# Substitutions in a minibinder against an Rrf2 family regulator

The target is an Rrf2 family transcriptional regulator from Erysipelothrix sp.

Target sequence: MKLSSKTRYGLACCLYLATTHEKVAVQQLSKDLELSPLYLQQVMSALKNGQIVNSTKGSSGGYELAREASEITLYDCLFTLEPSLFDTTESATNNPDYQYILDKHVFTPLKTNLEESTKSLTLAQLSTKLKEHQSEALMFYI

Starting binder sequence: GPTAAEIIEEAIQAVRSAPSDIRIIEAVTEAGFELLLHGHSEEVARKFFALKDEYAAQAQRGTLSRDEALRDVEALKREVEAQ

Co-folded model of the target and the binder:
Amino acid sequence: MKLSSKTRYGLACCLYLATTHEKVAVQQLSKDLELSPLYLQQVMSALKNGQIVNSTKGSSGGYELAREASEITLYDCLFTLEPSLFDTTESATNNPDYQYILDKHVFTPLKTNLEESTKSLTLAQLSTKLKEHQSEALMFYI
Amino acid sequence: GPTAAEIIEEAIQAVRSAPSDIRIIEAVTEAGFELLLHGHSEEVARKFFALKDEYAAQAQRGTLSRDEALRDVEALKREVEAQ
């Protein structure tokens, strides 16, 4: 599976916002994520259209999650950033019997498993995993 | 890394083989992001993002044309090659 650039860096943006717990200006996002302001504007526009992120204009403006991190699933983010990932139609052959067997026993189960696993993981859980990872690294040095 | 022309050629092939409006929109969107990621012209990337926005509106109205999208993306490739 190969996710688009928008999706990969969009997920990094979601995790960043879930971890900071506050509104973040585009300049700070650009610095910390090492992405151009134009790149971030486009990613955040996609996330805003999917109701993952809100934006505020003005000198105190920036980006923040539109809902609590515990209410936003990985599925919500992926569906917003890569909607074709959950498209149920996969052509493999013109033979209807072969296509039926592949649909029933391969393609549908793979998509169902992907939906179930991504719906079971929230941005809050990802943020917690990041903090745990960072704390383990620090404890190793201390 | 890929040149700007190579990135746009990949977008052309993706539009040509796209099975749906969503895939056409995704192809031009990815081209914009890949151009920025690999340090190519922001001006050209902005044009791809403008196409993405226009095609989303066309798709909602049921008027998105693959042939027209191909012409638009091919024109942007020629623009990059002329530089």
């Amino acid at each position: 599976m190969k996710l688009s650039s928008k999706t990969r860096y969009g997920l990094a943006c979601c995790l960043y916002l879930a971890t900071t717990h506050e509104k973040v200006a585009v300049q700070q996002l650009s610095k910390d994520l090492e992405l151009s302001p134009l790149y971030l504007q486009q990613v955040m526009s996609a996330l805003k259209n999917g109701q993952i992120v809100n934006s505020t204009k003005g000198s105190s403006g920036g980006y923040e999650l539109a809902r609590e991190a515990s209410e936003i699933t990985l599925y919500d983010c992926l569906f917003t950033l890569e909607p074709s990932l959950f498209d149920t139609t996969e052509s493999a052959t013109n033979n209807p019997d072969y296509q039926y067997i592949l649909d029933k026993h391969v393609f549908t189960p793979l998509k169902t498993n992907l939906e179930e696993s991504t719906k079971s993981l929230t941005l809050a859980q990802l943020s917690t995993k990041l903090k745990e990872h960072q704390s383990e690294a620090l404890m190793f040095y201390i | 890394g890929p040149t700007a022309a190579e990135i746009i050629e990949e977008a052309i092939q993706a539009v040509r083989s796209a099975p749906s409006d969503i895939r056409i929109i995704e192809a031009v969107t990815e081209a914009g992001f890949e151009l920025l990621l690999h340090g190519h012209s922001e001006e050209v990337a902005r044009k791809f993002f403008a196409l993405k926005d226009e095609y989303a509106a066309q798709a909602q109205r049921g008027t998105l044309s693959r042939d027209e999208a191909l012409r638009d993306v091919e024109a942007l490739k020629r623009e990059v090659e002329a530089q």

All structures and effects on binding are computed predictions, untested by experiment.

## Trial 1

Is Arg23Glu + Phe33Arg + Arg46Lys expected to increase the binder's affinity?

Result: No; a large decrease is expected. In the template (the best design so far), Phe33 on helix 2 nestles among target Lys6, Tyr39, Gln42 and Val43, while Arg23 meets target Ser84 and Arg46 meets target Leu38. The variant has no reliable placement, perhaps because a positive charge replaces the ring beside target Lys6.

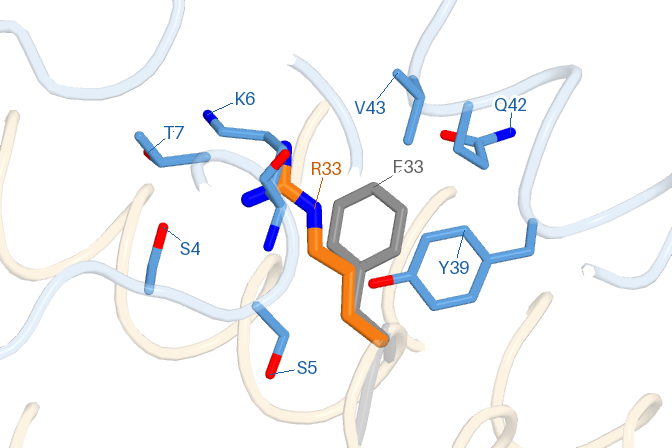
Phe33Arg overlaid on the template's pose (old side chain gray, new orange), with target Lys6, Tyr39, Gln42 and Val43 in blue. Throughout, dashed lines are the polar contacts of just the one model drawn; a bond that most other predictions lack is treated as absent in the text.

## Trial 2

Is Glu30Tyr + Phe33Ile + Leu36Ile bad news for binding?

Result: Yes, predicted binding suffers greatly. On the template's helix 2, Glu30 hydrogen-bonds to target Ser5, and Leu36 rests against target Leu38 and Tyr39. No convincing complex emerges. The beta-branched isoleucines may fit poorly, but the three effects cannot be separated.

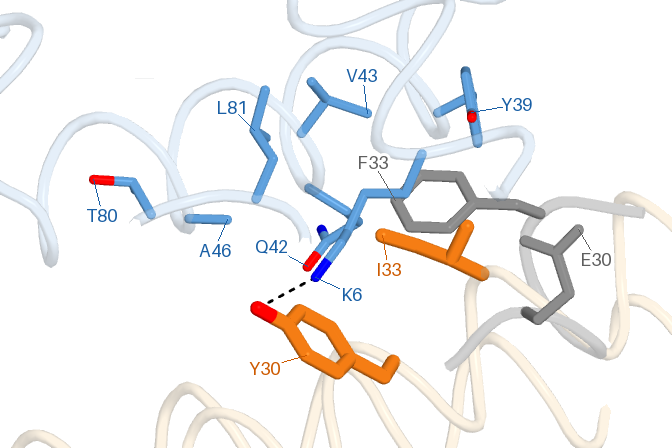
Phe33Ile and Glu30Tyr, with target Lys6, Tyr39, Val43 and Leu81.

## Trial 3

Would Glu26His + Phe33Tyr + Phe49Tyr outcompete the template?

Result: No, it is predicted to lose badly. Binder Glu26 originally hydrogen-bonds to target Ser84, and Phe49 on helix 3 lies against target Leu38 and Gln42. The variant's position is uncertain; burying new hydroxyls without partners could be costly.

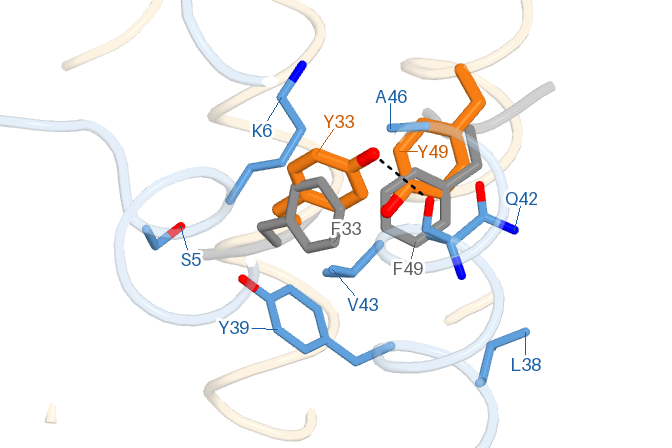
Phe33Tyr and Phe49Tyr, with target Leu38, Tyr39, Gln42 and Val43.

## Trial 4

Is Glu26Lys + Glu42Asp expected to increase affinity?

Result: No; a decrease is expected. Binder position 26 trades its hydrogen bond to target Ser84 for a salt bridge with target Glu82, while Asp42 on helix 3 still touches target Leu38. The new ion pair apparently fails to offset the other changes.

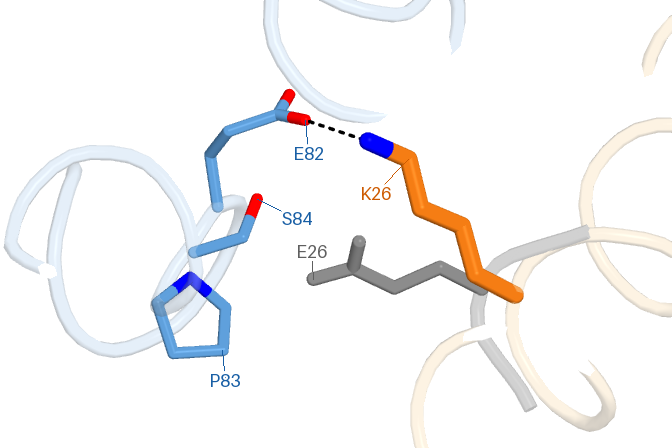
Glu26Lys, with target Glu82, Pro83 and Ser84.

## Trial 5

Is Glu54Arg + Ser65Asp bad news for binding?

Result: No, the prediction is roughly neutral, and the template stays. Binder positions 54 (helix 3) and 65 (a loop) make no lasting target contact before or after, which probably explains the tolerance.

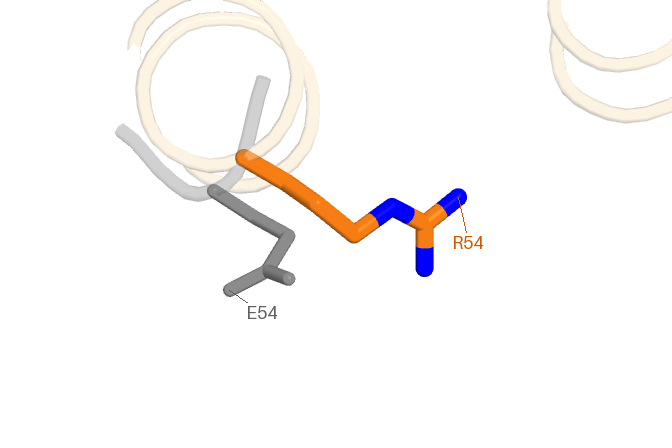
Glu54Arg, with no target residue near enough to draw.

## Trial 6

Would Arg23Glu + Glu26Val + Arg46Gln + Phe49Ile outcompete the template?

Result: No, it is predicted to lose heavily. The first two substitutions alter partners of target Ser84, the others partners of target Leu38, and no dependable arrangement remains. Valine cannot reproduce glutamate's hydrogen bond, one possible cause among several.

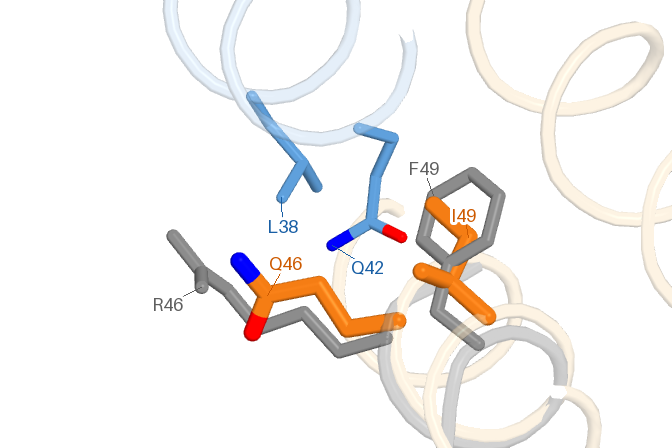
Phe49Ile and Arg46Gln overlaid on the template's pose, with target Leu38 and Gln42.

## Trial 7

Is Glu34Ser + Leu36Met expected to increase affinity?

Result: No; a decrease is expected. The template's Glu34, on helix 2, hydrogen-bonds to target Ser5. Serine may fall short, and flexible methionine may sit less snugly against target Leu38 and Tyr39, but the variant docks too uncertainly to tell.

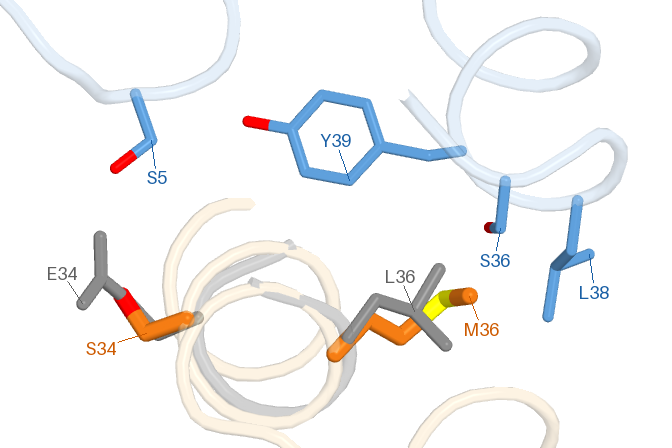
Leu36Met and Glu34Ser, with target Ser5, Leu38 and Tyr39.

## Trial 8

Is Ile22Lys + Arg23Ala + Glu30Asp + Glu42Leu bad news for binding?

Result: Yes, modeled binding falls sharply. In the template these positions meet target Pro83 (faintly), Ser84, Ser5 and Leu38, respectively. Aspartate may be too short to preserve the hydrogen bonding to target Ser5, though without a trustworthy pose the cause stays open.

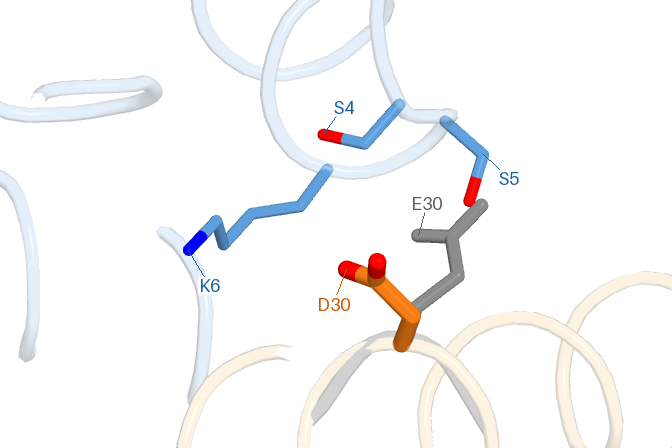
Glu30Asp, with target Ser4, Ser5 and Lys6.

## Trial 9

Would Phe33Trp + Leu36Phe outcompete the template?

Result: No, it is predicted to fall far behind. Both original residues press against target Tyr39, and their replacements yield no settled complex. Since both remain hydrophobic but grow, crowding is a reasonable inference.

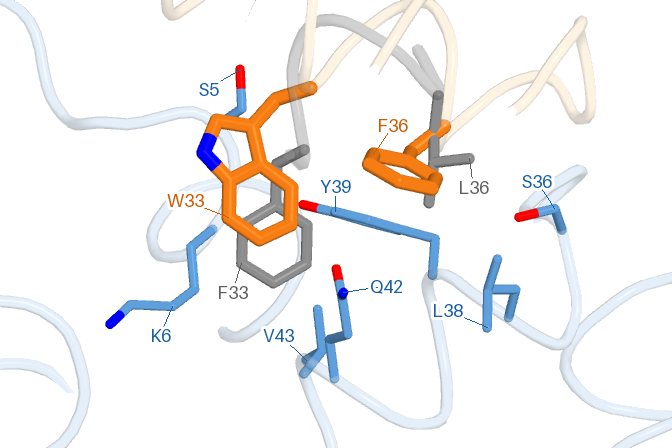
Phe33Trp and Leu36Phe, with target Lys6, Leu38, Tyr39 and Val43.

## Trial 10

Is Ile22Thr + Arg23Gln + Glu30Tyr expected to increase affinity?

Result: Yes, an increase is expected, and this becomes the template. On helix 2, Tyr30 keeps contact with target Ser4 but surrenders the hydrogen bonding to Ser5. Binder Thr22 loses a faint touch on target Pro83, and Gln23 grazes target Asp87 where arginine met Ser84. Binder Lys52 also loses its hydrogen bond to target Gln42. These contacts do not explain the gain.

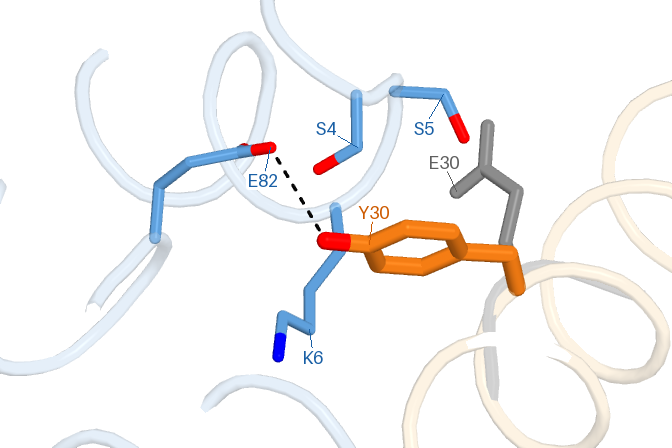
Glu30Tyr, with target Ser4, Ser5, Lys6 and Glu82.

## Trial 11

Is Tyr30Ala + Phe33Ala + Leu36Ala + Phe49Leu bad news for binding?

Result: Yes, predicted binding suffers severely. Side chains covering target Ser4, Lys6 and the Leu38 to Val43 patch all shrink, and the binder finds no clear seat. Lost packing surface is the likely reason.

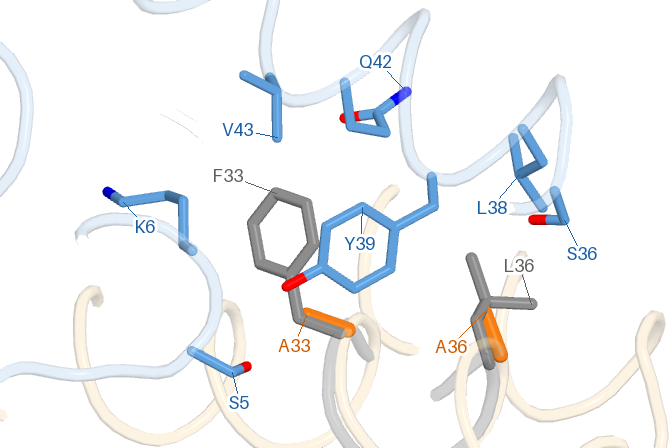
Phe33Ala and Leu36Ala overlaid on the template's pose, with target Lys6, Leu38, Tyr39 and Val43.

## Trial 12

Would Tyr30Glu + Lys47Gln + Glu54Arg + Arg61Ala outcompete the template?

Result: Plausibly not; they are predicted to be about evenly matched, so Tyr30 stays. Hydrogen bonds return from binder Glu30 to target Ser5 and from binder Lys52 to target Gln42, but binder Glu26 now lies near the like-charged target Glu82. The three helix 3 substitutions make no steady contact. Either residue seems workable at position 30 here.

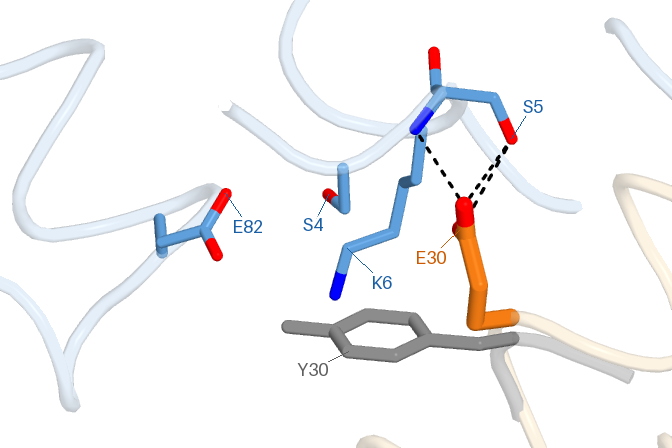
Tyr30Glu, with target Ser4, Ser5, Lys6 and Glu82.

## Trial 13

Is Leu36Ala + Leu37Tyr expected to increase affinity?

Result: No; a steep decrease is expected. On helix 2, Leu36 covers target Leu38 and Tyr39, and Leu37 leans on target Tyr9. The variant cannot be placed reliably, possibly because alanine leaves a gap while tyrosine crowds its neighbors.

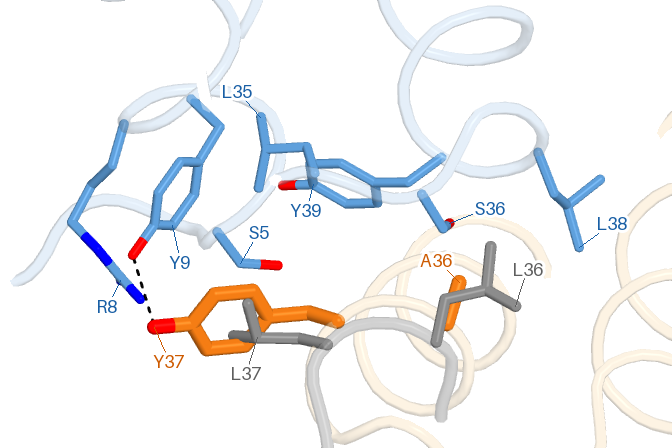
Leu37Tyr and Leu36Ala, with target Tyr9, Leu38 and Tyr39.

## Trial 14

Is Leu36Phe + Arg46Glu + Phe49Ala bad news for binding?

Result: Yes, computed binding drops greatly. All three template residues touch target Leu38, and the variant has no well-defined docking. Enlarging one partner while shrinking another may spoil the fit around that leucine.

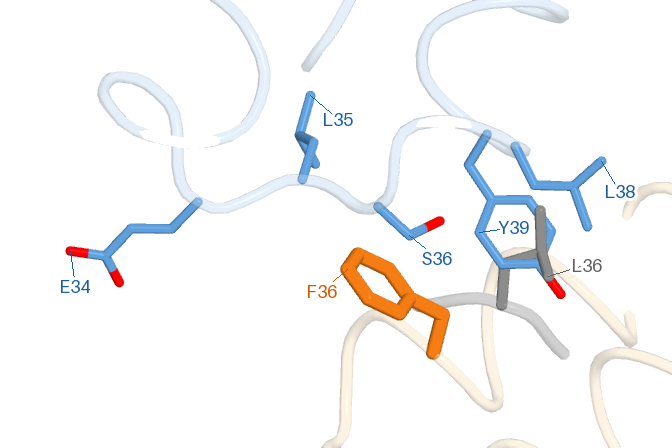
Leu36Phe, with target Leu35, Leu38 and Tyr39.

## Trial 15

Would Thr29Gln + Tyr30Lys + Glu42Tyr outcompete the template?

Result: No, it is predicted to lose. On helix 2, Gln29 hydrogen-bonds to target Lys6, which threonine only brushes, but Lys30 loses touch with target Ser4. Binder Tyr42 keeps contact with target Leu38, while binder Arg46 and Phe49 lose it; binder Leu37 gains target Tyr39. The losses seem to outweigh the gains.

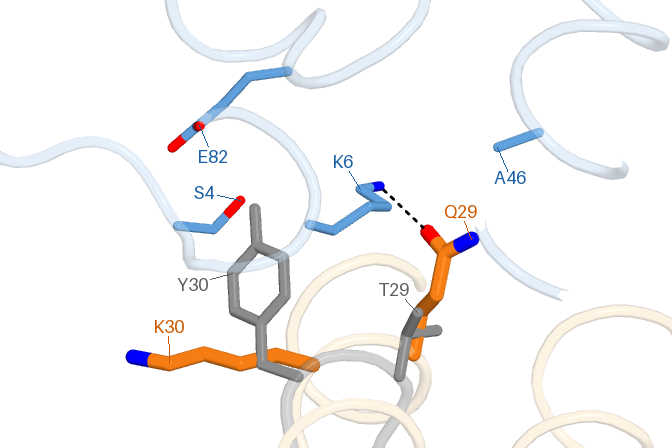
Thr29Gln and Tyr30Lys, with target Ser4, Lys6 and Glu82.

## Trial 16

Is Thr29Asp + Lys77Leu expected to increase affinity?

Result: Yes, a large increase is expected, and both substitutions enter the template. Binder Asp29 turns a glancing contact with target Lys6 into a salt bridge. Binder Tyr30 now lies against that lysine and hydrogen-bonds to the backbone of target Leu81, and Thr22 reaches target Ser84, although Phe49 leaves target Leu38. Position 77 on helix 4 has no steady target contact either way, making Asp29 the likelier cause, though it is not tested alone.

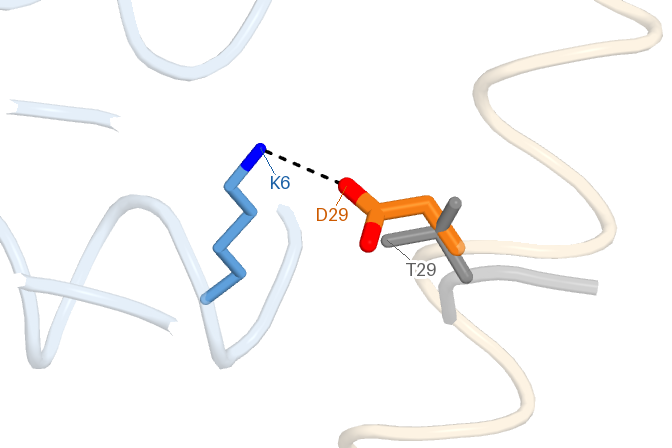
Thr29Asp, with target Lys6.

## Trial 17

Is Ala11Gly + Pro19Arg + Lys47Arg + Gln58Asp bad news for binding?

Result: No, good news: predicted binding rises, and all four are kept. Where the binder's loop proline has no stable contact, Arg19 forms a salt bridge with target Glu90 and a hydrogen bond to the backbone of target Thr89. Binder Gln23 and Arg46 lose contact with target Ser84 and Leu38, respectively. The other substitutions, on helices 1 and 3, stay off the interface, so Arg19's reach and charge plausibly help, although its effect is not isolated.

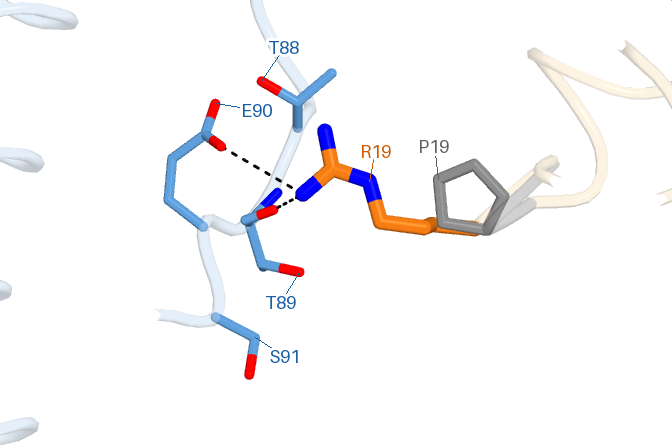
Pro19Arg, with target Thr88, Thr89, Glu90 and Ser91.

## The final design and what the target wants

The trial 17 variant is the best overall, predicted to bind far better than the start. It carries Ala11Gly + Pro19Arg + Ile22Thr + Arg23Gln + Thr29Asp + Glu30Tyr + Lys47Arg + Gln58Asp + Lys77Leu.

Final binder sequence: GPTAAEIIEEGIQAVRSARSDTQIIEAVDYAGFELLLHGHSEEVARRFFALKDEYAADAQRGTLSRDEALRDVEALLREVEAQ

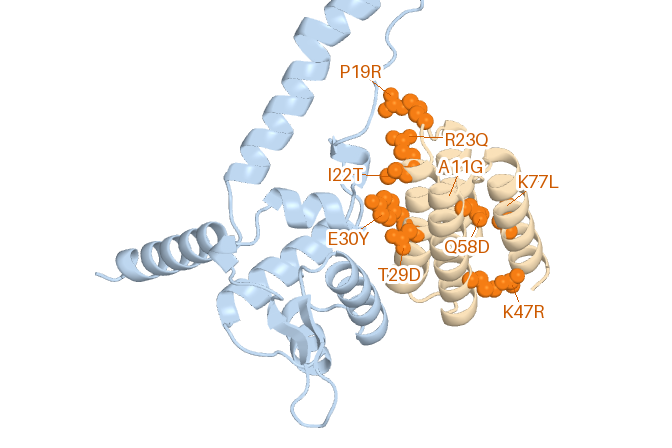
The final complex, with the target pale blue, the binder pale orange and side chains that differ from the start as orange spheres.

The predictions favor a closely fitted hydrophobic center: binder Phe33, Leu36, Leu37 and Phe49 against target Lys6, Tyr9, Leu38, Tyr39, Gln42 and Val43. Around it, they favor an acid at binder position 29 for target Lys6, Glu26 for target Ser84, Glu34 for target Ser5, and a long basic side chain at 19 for target Glu90. Binder Tyr30 supplies packing and a hydrogen bond to the target backbone, though glutamate does comparably in an earlier template.

They argue against shrinking, enlarging or adding polarity to the hydrophobic center, and against replacing binder Glu26. Every such variant fares worse, although each carries several substitutions. A new salt bridge or hydrogen bond offers no assured gain when it costs existing contacts.